# Substitutions in an antibody Fv modelled against EIF1AD

The starting design is an antibody Fv modelled on the probable RNA-binding protein EIF1AD of *Bemisia tabaci*. Every structure described here, like every gain, loss or neutral effect, is a computational estimate rather than a measurement.

Target sequence: MTEPTAEQKIVKILSGKGNYLHEAELPDKTKFLISMPSKFRRNVWIKNGDFVIVDPIKEGNKVKGEISKVLTKDYIKYLRTANCWPEEFDEVKNEVSNRPPIEDSYSSSSSSDSE

Starting design: VH: EVQLVESGGGLVQPGGSLRLSCAASGFSINDHTMHWVRQAPGKGLEWVASITALFNVPSYADSVKGRFTISADTSKNTAYLQMNSLRAEDTAVYYCARALRTALGYWGQGTLVTVSS VL: DIQMTQSPSSLSASVGDRVTITCRASQSIGIYLAWYQQKPGKAPKLLIYSASRLRSGVPSRFSGSRSGTDFTLTISSLQPEDFATYYCQQSDETPLTFGQGTKVEIK

Backbone model:
């Protein structure tokens, strides 16, 4: 299990679009089409709500990214431990009105929002 | 520190063109979605366009589709808004913004675009 | 397109008052709602993201909440620096859309 490179991103699968294409979204809700490379097509099954690591397709017109890795629950745990998991994808956010605001490093980053 | 500096605003006649620039520092525009938001004098905020530079994914408000083009030059760490076929209703202060999570966390000072005869 | 209906359009309040501003989405947007403060001649400033998360450096007198498609910004004890215009904004889908704004004026 490896961390995403600087040129890779974690995205959420929203829907299948046929022809091994999927609509996916970035943590900020930006949506685009991604392709399943042929090496995965017969051995890997992707459903709505799954997460993947994608590479950008430099010369893509409609298809903007290609799946590099399909993320299992164990892989996601690894990425959380490595501080590489986008918090925007956390399912626990649905209970925000009953929870106090998070005051850790990412929510305290107004002066350090320069990332 | 994160900074965004817009430039390129000015006075232009209807049907004319302008290109706005948003020079970014303190982060790479390749890592974050960049936005343009405008505010007509005395009016509220209107989102105009966004780009995710890493994947070259632009999106546009219906009011500007076909007339405006958002782009990014990662080597200059600068986002652009090319505005063609300008109309009086495009008169506004144009802000560049960077995403923070799903919100617009960082804003430039704005640049005024005035479209009048 | 998702319409964001903000109310009231303006209000007058005194220092120390509890102020509540409401924003309603025309469809479900989950928690993808932000609140901004804008003073005349200045860019907007992000106060709250993800409906209820306070941005670092924003005073704790600001809070946000959600009930279905209704969102609320609350200032528990209004301060002199809080007189400004406030906007909500949904980020669930493009086009990103703002409420019409609420001007908070000194009484």
């Amino acid at each position: 299990m490896t961390e995403p490179t600087a040129e890779q991103k974690i995205v959420k699968i929203l829907s299948g679009k046929g022809n091994y294409l999927h609509e996916a979204e970035l943590p900020d809700k930006t949506k685009f089409l991604i392709s399943m490379p042929s090496k995965f097509r017969r051995n890997v099954w992707i459903k709505n709500g799954d997460f993947v690591i994608v590479d950008p397709i430099k010369e893509g017109n409609k298809v903007k990214g290609e799946i590099s890795k399909v993320l299992t629950k164990d892989y996601i745990k690894y990425l959380r431990t490595a501080n590489c998991w986008p918090e925007e994808f956390d399912e626990v956010k649905n209970e925000v009105s009953n929870r106090p605001p998070i005051e850790d490093s990412y929510s305290s980053s107004s002066s350090s929002d320069s990332e | 520190e994160v900074q965004l500096v817009e430039s390129g605003g000015g006075l232009v006649q209807p049907g004319g063109s302008l290109r706005l620039s948003c020079a970014a520092s303190g982060f790479s525009i390749n890592d974050h979605t960049m936005h343009w938001v405008r505010q007509a004098p005395g009016k509220g905020l209107e989102w105009v366009a966004s780009i995710t530079a890493l994947f070259n994914v632009p999106s546009y408000a219906d009011s500007v589709k076909g007339r405006f083009t958002i782009s990014a030059d990662t080597s200059k760490n600068t986002a652009y808004l090319q505005m063609n076929s300008l109309r009086a209703e495009d008169t506004a202060v144009y802000y560049c913004a960077r995403a923070l999570r799903t919100a617009l966390g960082y804003w430039g000072q704005g640049t005024l675009v005035t479209v009048s005869s | 397109d998702i319409q964001m209906t903000q109310s009231p359009s303006s209000l007058s309040a005194s220092v120390g008052d509890r102020v509540t501003i409401t924003c309603r989405a025309s469809q479900s947007i989950g928690i993808y709602l932000a609140w901004y403060q804008q003073k005349p001649g200045k860019a907007p400033k992000l106060l709250i993201y993800s409906a209820s998360r306070l941005r670092s450096g924003v005073p704790s007198r600001f809070s946000g909440s959600r009930s279905g498609t209704d969102f609320t910004l609350t200032i528990s004890s209004l301060q002199p620096e809080d007189f400004a215009t406030y906007y909500c904004q949904q980020s669930d889908e493009t086009p990103l859309t703002f409420g019409q704004g609420t001007k908070v004026e000194i009484k």

Binder residues carry H: for the heavy chain or L: for the light chain, and target residues have no prefix. Numbering is sequential along each chain rather than following an antibody scheme.

CDR-H2 lies across the target's strands, with H:Phe55 against Lys9, Leu26, Phe32, Val54, Pro56 and Lys64, flanked by H:Leu54 and H:Val57. Hydrogen bonds join H:Thr33 to Asp28 and H:Thr52 to Thr30, and a backbone hydrogen bond links H:Asn56 with Lys64. In CDR-H3, H:Arg101 rests against Glu88 and H:Thr102 against Asp28. The light chain meets Lys29 through L:Tyr32 and a salt bridge from L:Asp92, while L:Arg55 pairs with Asp113 near the target's C-terminus.

## H:Phe55→Arg

Within the binder, the H:Phe55→Arg change sharply decreases predicted affinity for the target. The phenyl ring occupies a largely hydrophobic patch bordered by Lys9 and Lys64, whereas the arginine mutant cannot be placed reliably on the target. A positive charge is probably ill suited to a nonpolar surface between lysines. The starting design remains the current lead.

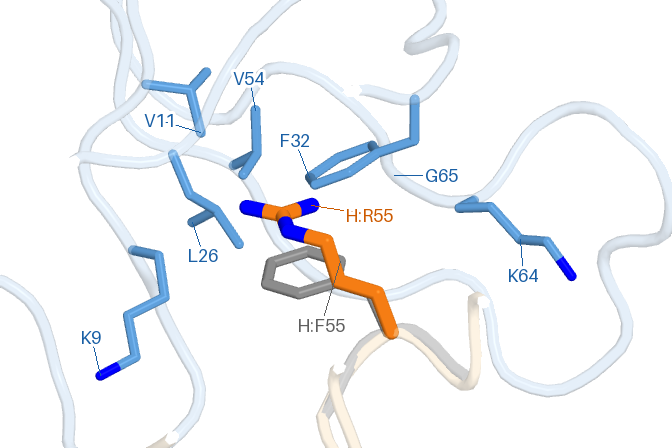
H:Phe55→Arg superposed on the earlier pose near Lys9, Leu26, Phe32, Val54 and Lys64, with the old side chain gray, the new one orange and target residues blue. These views use one predicted model apiece and draw its polar contacts as dashes; the text goes by what most predictions agree on, which may be fewer bonds.

## H:Leu100→Phe

In silico, H:Leu100→Phe should raise affinity for the target. This CDR-H3 leucine only grazes Glu115, and the phenylalanine makes no persistent contact, so direct interactions do not explain the gain. The binder repositions, perhaps because the ring alters how the loop sits. This mutant becomes the current lead.

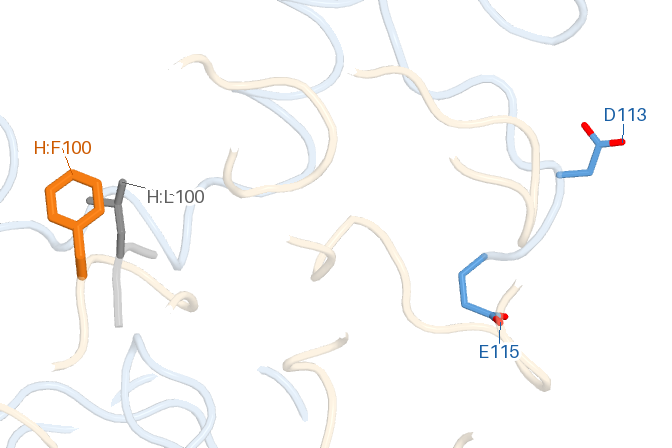
H:Leu100→Phe with the target's Asp113 and Glu115.

## H:Arg101→Leu

Predicted binding of the target deteriorates after H:Arg101→Leu. In the current lead, the arginine lies against the helical residues Glu87 and Glu88 and forms a salt bridge with Glu87. Leucine touches both but cannot pair with either. Although the binder moves and L:Asp92 gains packing against Lys29, this acidic surface appears to prefer a cation. The substitution is dropped.

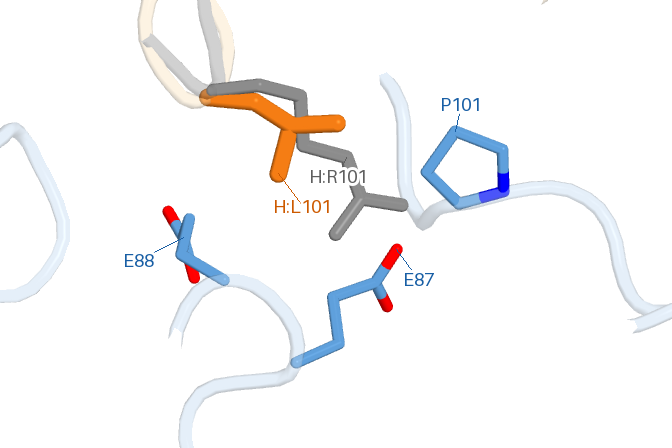
H:Arg101→Leu near Glu87 and Glu88, with the old binder superposed on the new pose.

## H:Val57→Ile

H:Val57→Ile is expected to strengthen binding. Both side chains contact Thr30, Phe32 and Lys64, and the pose adjusts at the cost of the hydrogen bond between H:Thr52 and Thr30. Isoleucine keeps valine's β-branch and adds a carbon, which may fill the space beside Phe32 more snugly. It joins H:Phe100 in the current lead.

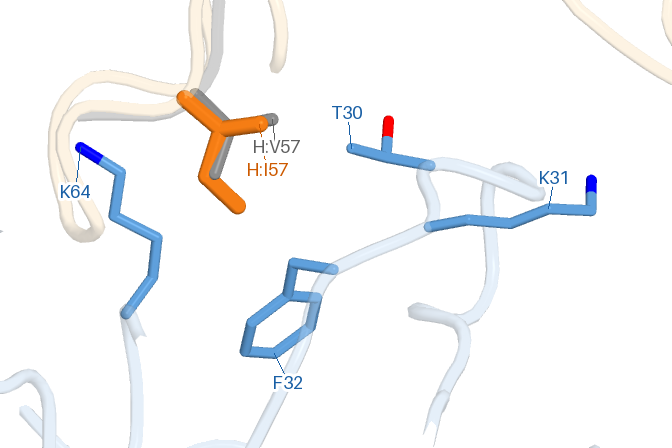
H:Val57→Ile beside Thr30, Lys31, Phe32 and Lys64.

## H:Thr102→His

Here H:Thr102→His lowers predicted binding. Histidine retains threonine's contacts with Asp28 and Lys29, reaches Glu88 and hydrogen-bonds to the Pro27 backbone. The binder is displaced, however: H:Phe55 loses Lys64, H:Arg101 loses its packing against Glu88, and L:Asp92 loses a backbone hydrogen bond with Lys31. The ring seems to make its new contacts at the expense of the wider interface, so threonine stays.

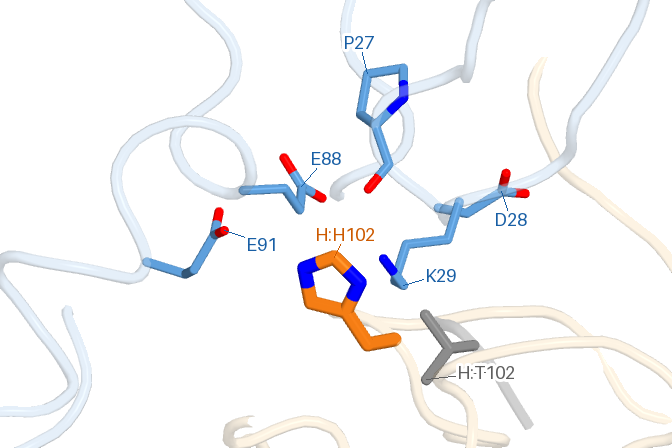
H:Thr102→His among Pro27, Asp28, Lys29, Glu88 and Glu91.

## H:Ile29→Leu

The H:Ile29→Leu change does not appreciably alter the binder's computed affinity. Neither isomer at this CDR-H1 position engages the target consistently. H:Phe55 loses its contact with Leu26 without evident penalty, and the current lead is unchanged.

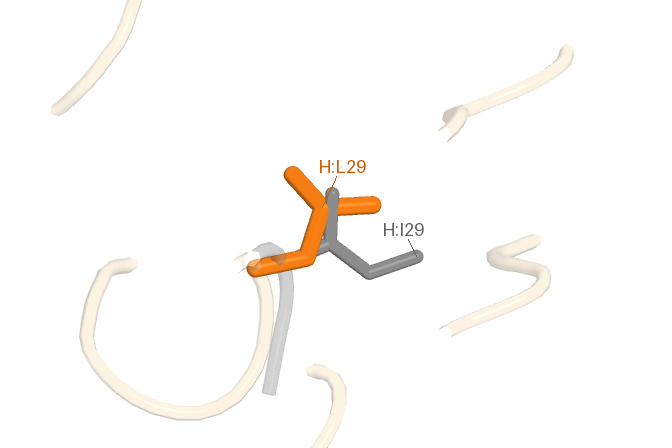
H:Ile29→Leu, with no target residue near enough to show.

## H:His32→Phe + H:Pro58→Leu + H:Arg101→Lys

In silico, H:His32→Phe + H:Pro58→Leu + H:Arg101→Lys should raise affinity. H:32 in CDR-H1 and H:58 in CDR-H2 have no lasting target contact before or after. Arginine at H:101 forms salt bridges with both Glu87 and Glu88 in the preceding lead, while lysine touches both but bridges only to Glu87. H:Phe55 also loses Leu26. These contacts do not account for the gain, and this mutant alone cannot assign it to any one substitution. All three enter the current lead.

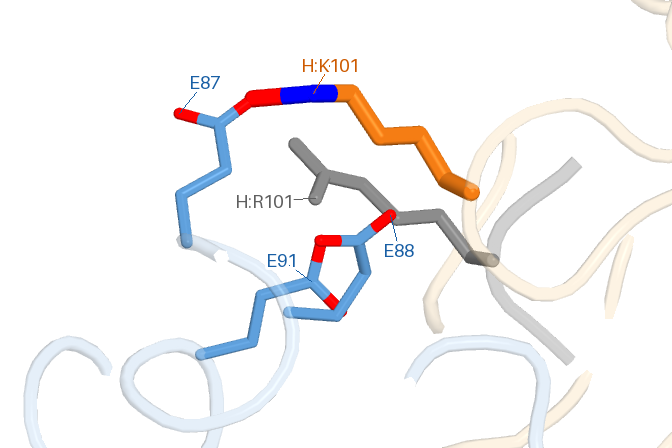
H:Arg101→Lys facing Glu87, Glu88 and Glu91.

## L:Ser91→Glu

Modelled binding after L:Ser91→Glu remains comparable. This CDR-L3 serine makes only glancing contact with Lys29, and the same holds for glutamate, although the pose changes. No salt bridge forms, which suggests that an acid near a lysine contributes little without suitable geometry. Serine is retained.

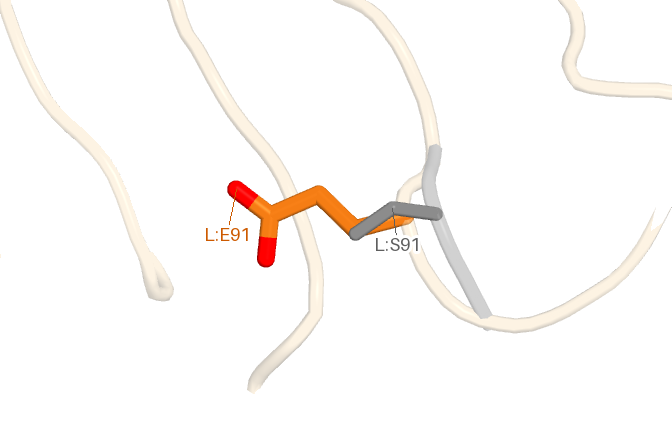
L:Ser91→Glu, with the old binder superposed on the new pose and no target residue within drawing range.

## L:Ser28→Gly

L:Ser28→Gly is expected to leave binding essentially unchanged. Neither residue at this CDR-L1 position holds a contact with the target, so removing the side chain presumably costs the interface nothing. The current lead stands.

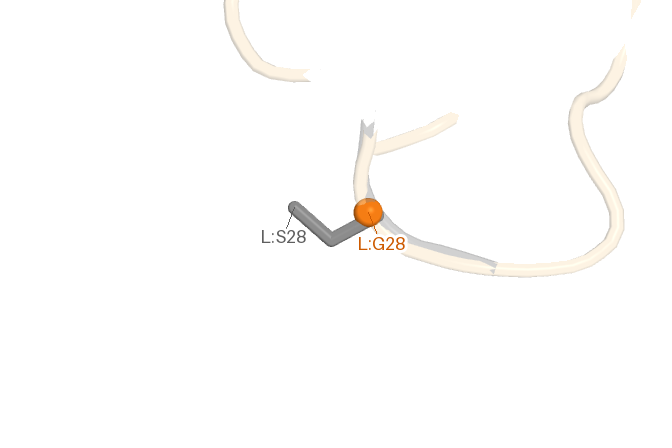
L:Ser28→Gly, with the old binder overlaid on the new pose and no target residue close enough to appear.

## H:Leu54→Asn

Here H:Leu54→Asn lowers computed binding. Leucine nestles against Glu7, Lys9 and Pro56, whereas asparagine gives up that packing for a hydrogen bond to the Glu7 backbone. The binder resettles and H:Phe55 picks up Asp55. Nonpolar coverage of the proline and the lysine's aliphatic stem is probably worth more than the new bond, and leucine is kept.

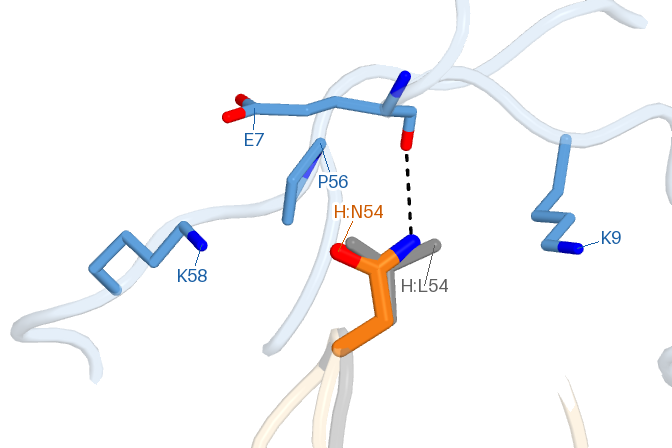
H:Leu54→Asn near Glu7, Lys9, Pro56 and Lys58, with the old binder superposed on the new pose.

## H:Lys101→Arg

Within the binder, the H:Lys101→Arg reversion does not noticeably alter predicted affinity. Both residues lie against Glu87 and Glu88 and form a salt bridge with Glu87. The pose moves, and H:Leu54 gains a backbone hydrogen bond with Lys58. Either cation evidently serves, suggesting that the earlier triple mutant owes its gain to H:Phe32, H:Leu58 or both. The current lead keeps lysine.

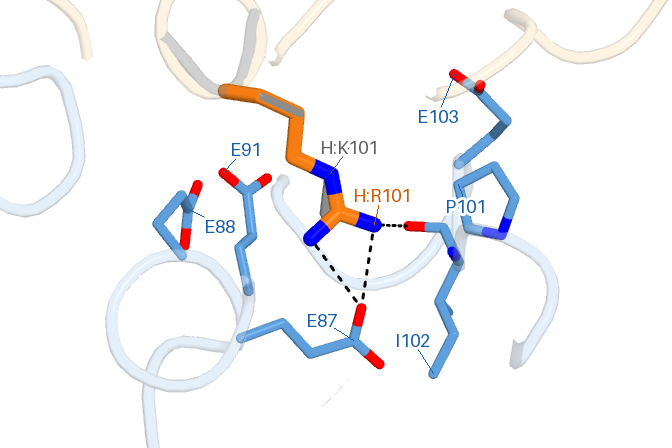
H:Lys101→Arg near Glu87, Glu88 and Glu91, with the old binder overlaid on the new pose.

## H:Lys101→Arg + L:Gly30→Phe + L:Arg53→Ala

In silico, H:Lys101→Arg + L:Gly30→Phe + L:Arg53→Ala should not materially alter affinity. In a somewhat different pose, H:Arg101 keeps the Glu87 salt bridge but packs only against Glu88. The CDR-L1 phenylalanine reaches the helical Val92 and Glu95, which glycine does not, while the CDR-L2 alanine gives up arginine's marginal contacts with Glu91 and Asn94. These effects may be small or may cancel. None of the substitutions is adopted.

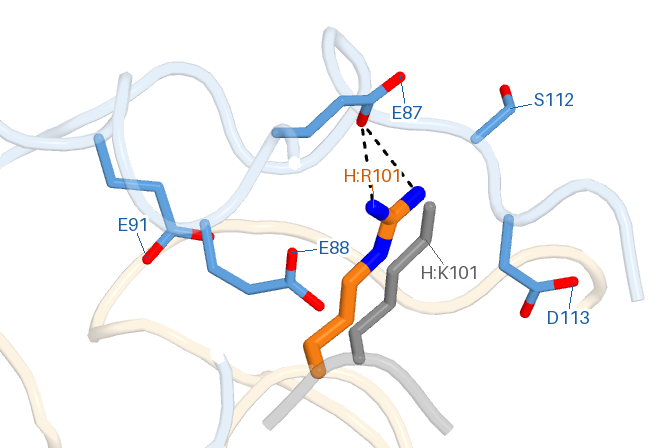
H:Lys101→Arg with Glu87, Glu88, Glu91, Ser112 and Asp113.

## H:Leu54→Phe + L:Ser50→Ala + L:Ser91→Phe

Predicted binding remains comparable after H:Leu54→Phe + L:Ser50→Ala + L:Ser91→Phe. H:Phe54 preserves leucine's contacts and adds Gln8, consistent with a site that accepts nonpolar bulk. L:Ala50 lacks the hydroxyl that lets serine hydrogen-bond to Glu91. L:Phe91 reaches Asp28 as H:Thr102 loses it, and H:Phe55 regains Leu26. Gains and losses may offset one another, and the current lead is unchanged.

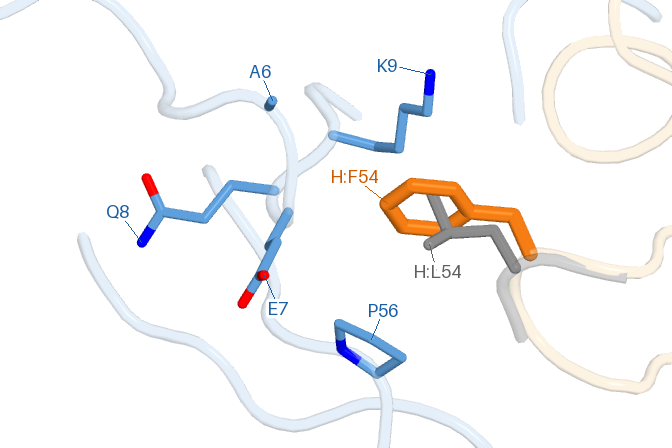
H:Leu54→Phe beside Glu7, Gln8, Lys9 and Pro56.

## H:Asn30→Gly + H:Ile57→Leu + L:Tyr32→Arg

H:Asn30→Gly + H:Ile57→Leu + L:Tyr32→Arg is expected to weaken binding greatly. Glycine removes a faint contact with Glu7, and leucine keeps Phe32 and Lys64 but loses Thr30. L:Arg32 still lies against Lys29, as tyrosine does, but brings like charges together. The binder shifts, and the salt bridge between L:Asp92 and Lys29 breaks. Repulsion is a plausible cause, though it cannot be separated from the other changes. The mutant is discarded.

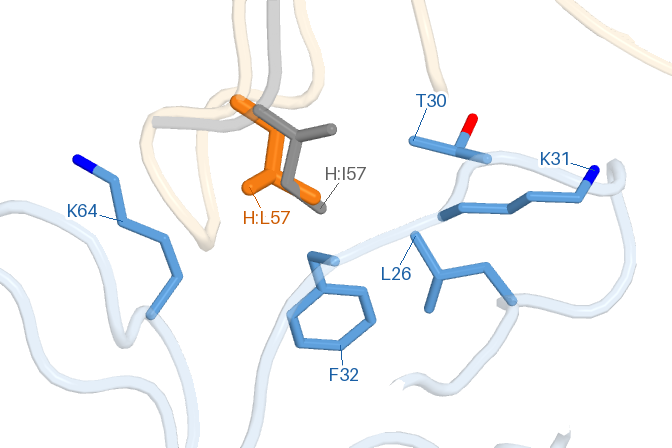
H:Ile57→Leu near Leu26, Thr30, Phe32 and Lys64.

## H:Leu58→Ile + H:Ala99→Thr + H:Lys101→Arg

Here H:Leu58→Ile + H:Ala99→Thr + H:Lys101→Arg keeps predicted binding steady. H:58 still makes no regular contact with the target. H:Thr99 rests against Asp28, which alanine only brushes, and H:Arg101 adds a salt bridge with Glu88 to the one with Glu87. The extra contacts bring no clear benefit, and the substitutions are not carried forward.

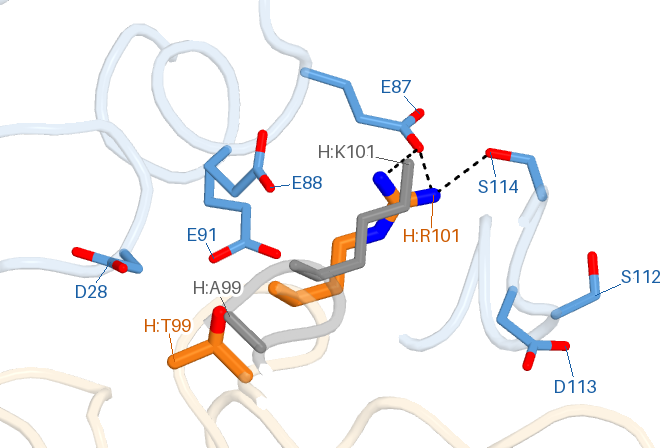
H:Lys101→Arg and H:Ala99→Thr with Asp28, Glu87, Glu88 and Glu91.

## The final design and what the target favors

The best design overall carries H:His32→Phe + H:Val57→Ile + H:Pro58→Leu + H:Leu100→Phe + H:Arg101→Lys. It is predicted to bind far better than the starting design, and its interface is modelled with confidence.

Final design: VH: EVQLVESGGGLVQPGGSLRLSCAASGFSINDFTMHWVRQAPGKGLEWVASITALFNILSYADSVKGRFTISADTSKNTAYLQMNSLRAEDTAVYYCARAFKTALGYWGQGTLVTVSS VL: DIQMTQSPSSLSASVGDRVTITCRASQSIGIYLAWYQQKPGKAPKLLIYSASRLRSGVPSRFSGSRSGTDFTLTISSLQPEDFATYYCQQSDETPLTFGQGTKVEIK

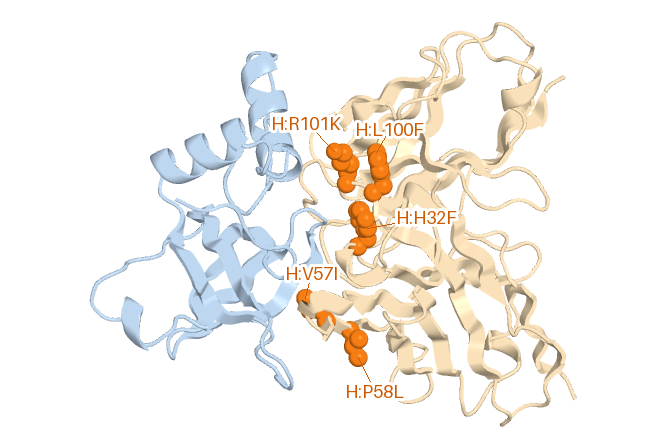
The final complex, with the target pale blue, the binder pale orange and side chains that differ from the start as orange spheres.

The predictions favor a hydrophobic CDR-H2 over the target's strands: phenylalanine at H:55, a sizeable nonpolar residue at H:54, and isoleucine over valine at H:57. The acidic helix at Glu87 and Glu88 calls for lysine or arginine at H:101. Around Asp28 and Lys29, the favored arrangement has compact threonines at H:33 and H:102, tyrosine at L:32 and aspartate at L:92. Phenylalanine at H:100, and H:Phe32 together with H:Leu58, appear to help without directly engaging the target.

The models argue against arginine at H:55, a small polar residue at H:54, an uncharged side chain at H:101 and histidine's bulk at H:102. More tentatively, they also disfavor a positive charge beside Lys29. Added contacts are not enough in themselves, especially when they unseat the rest of the interface.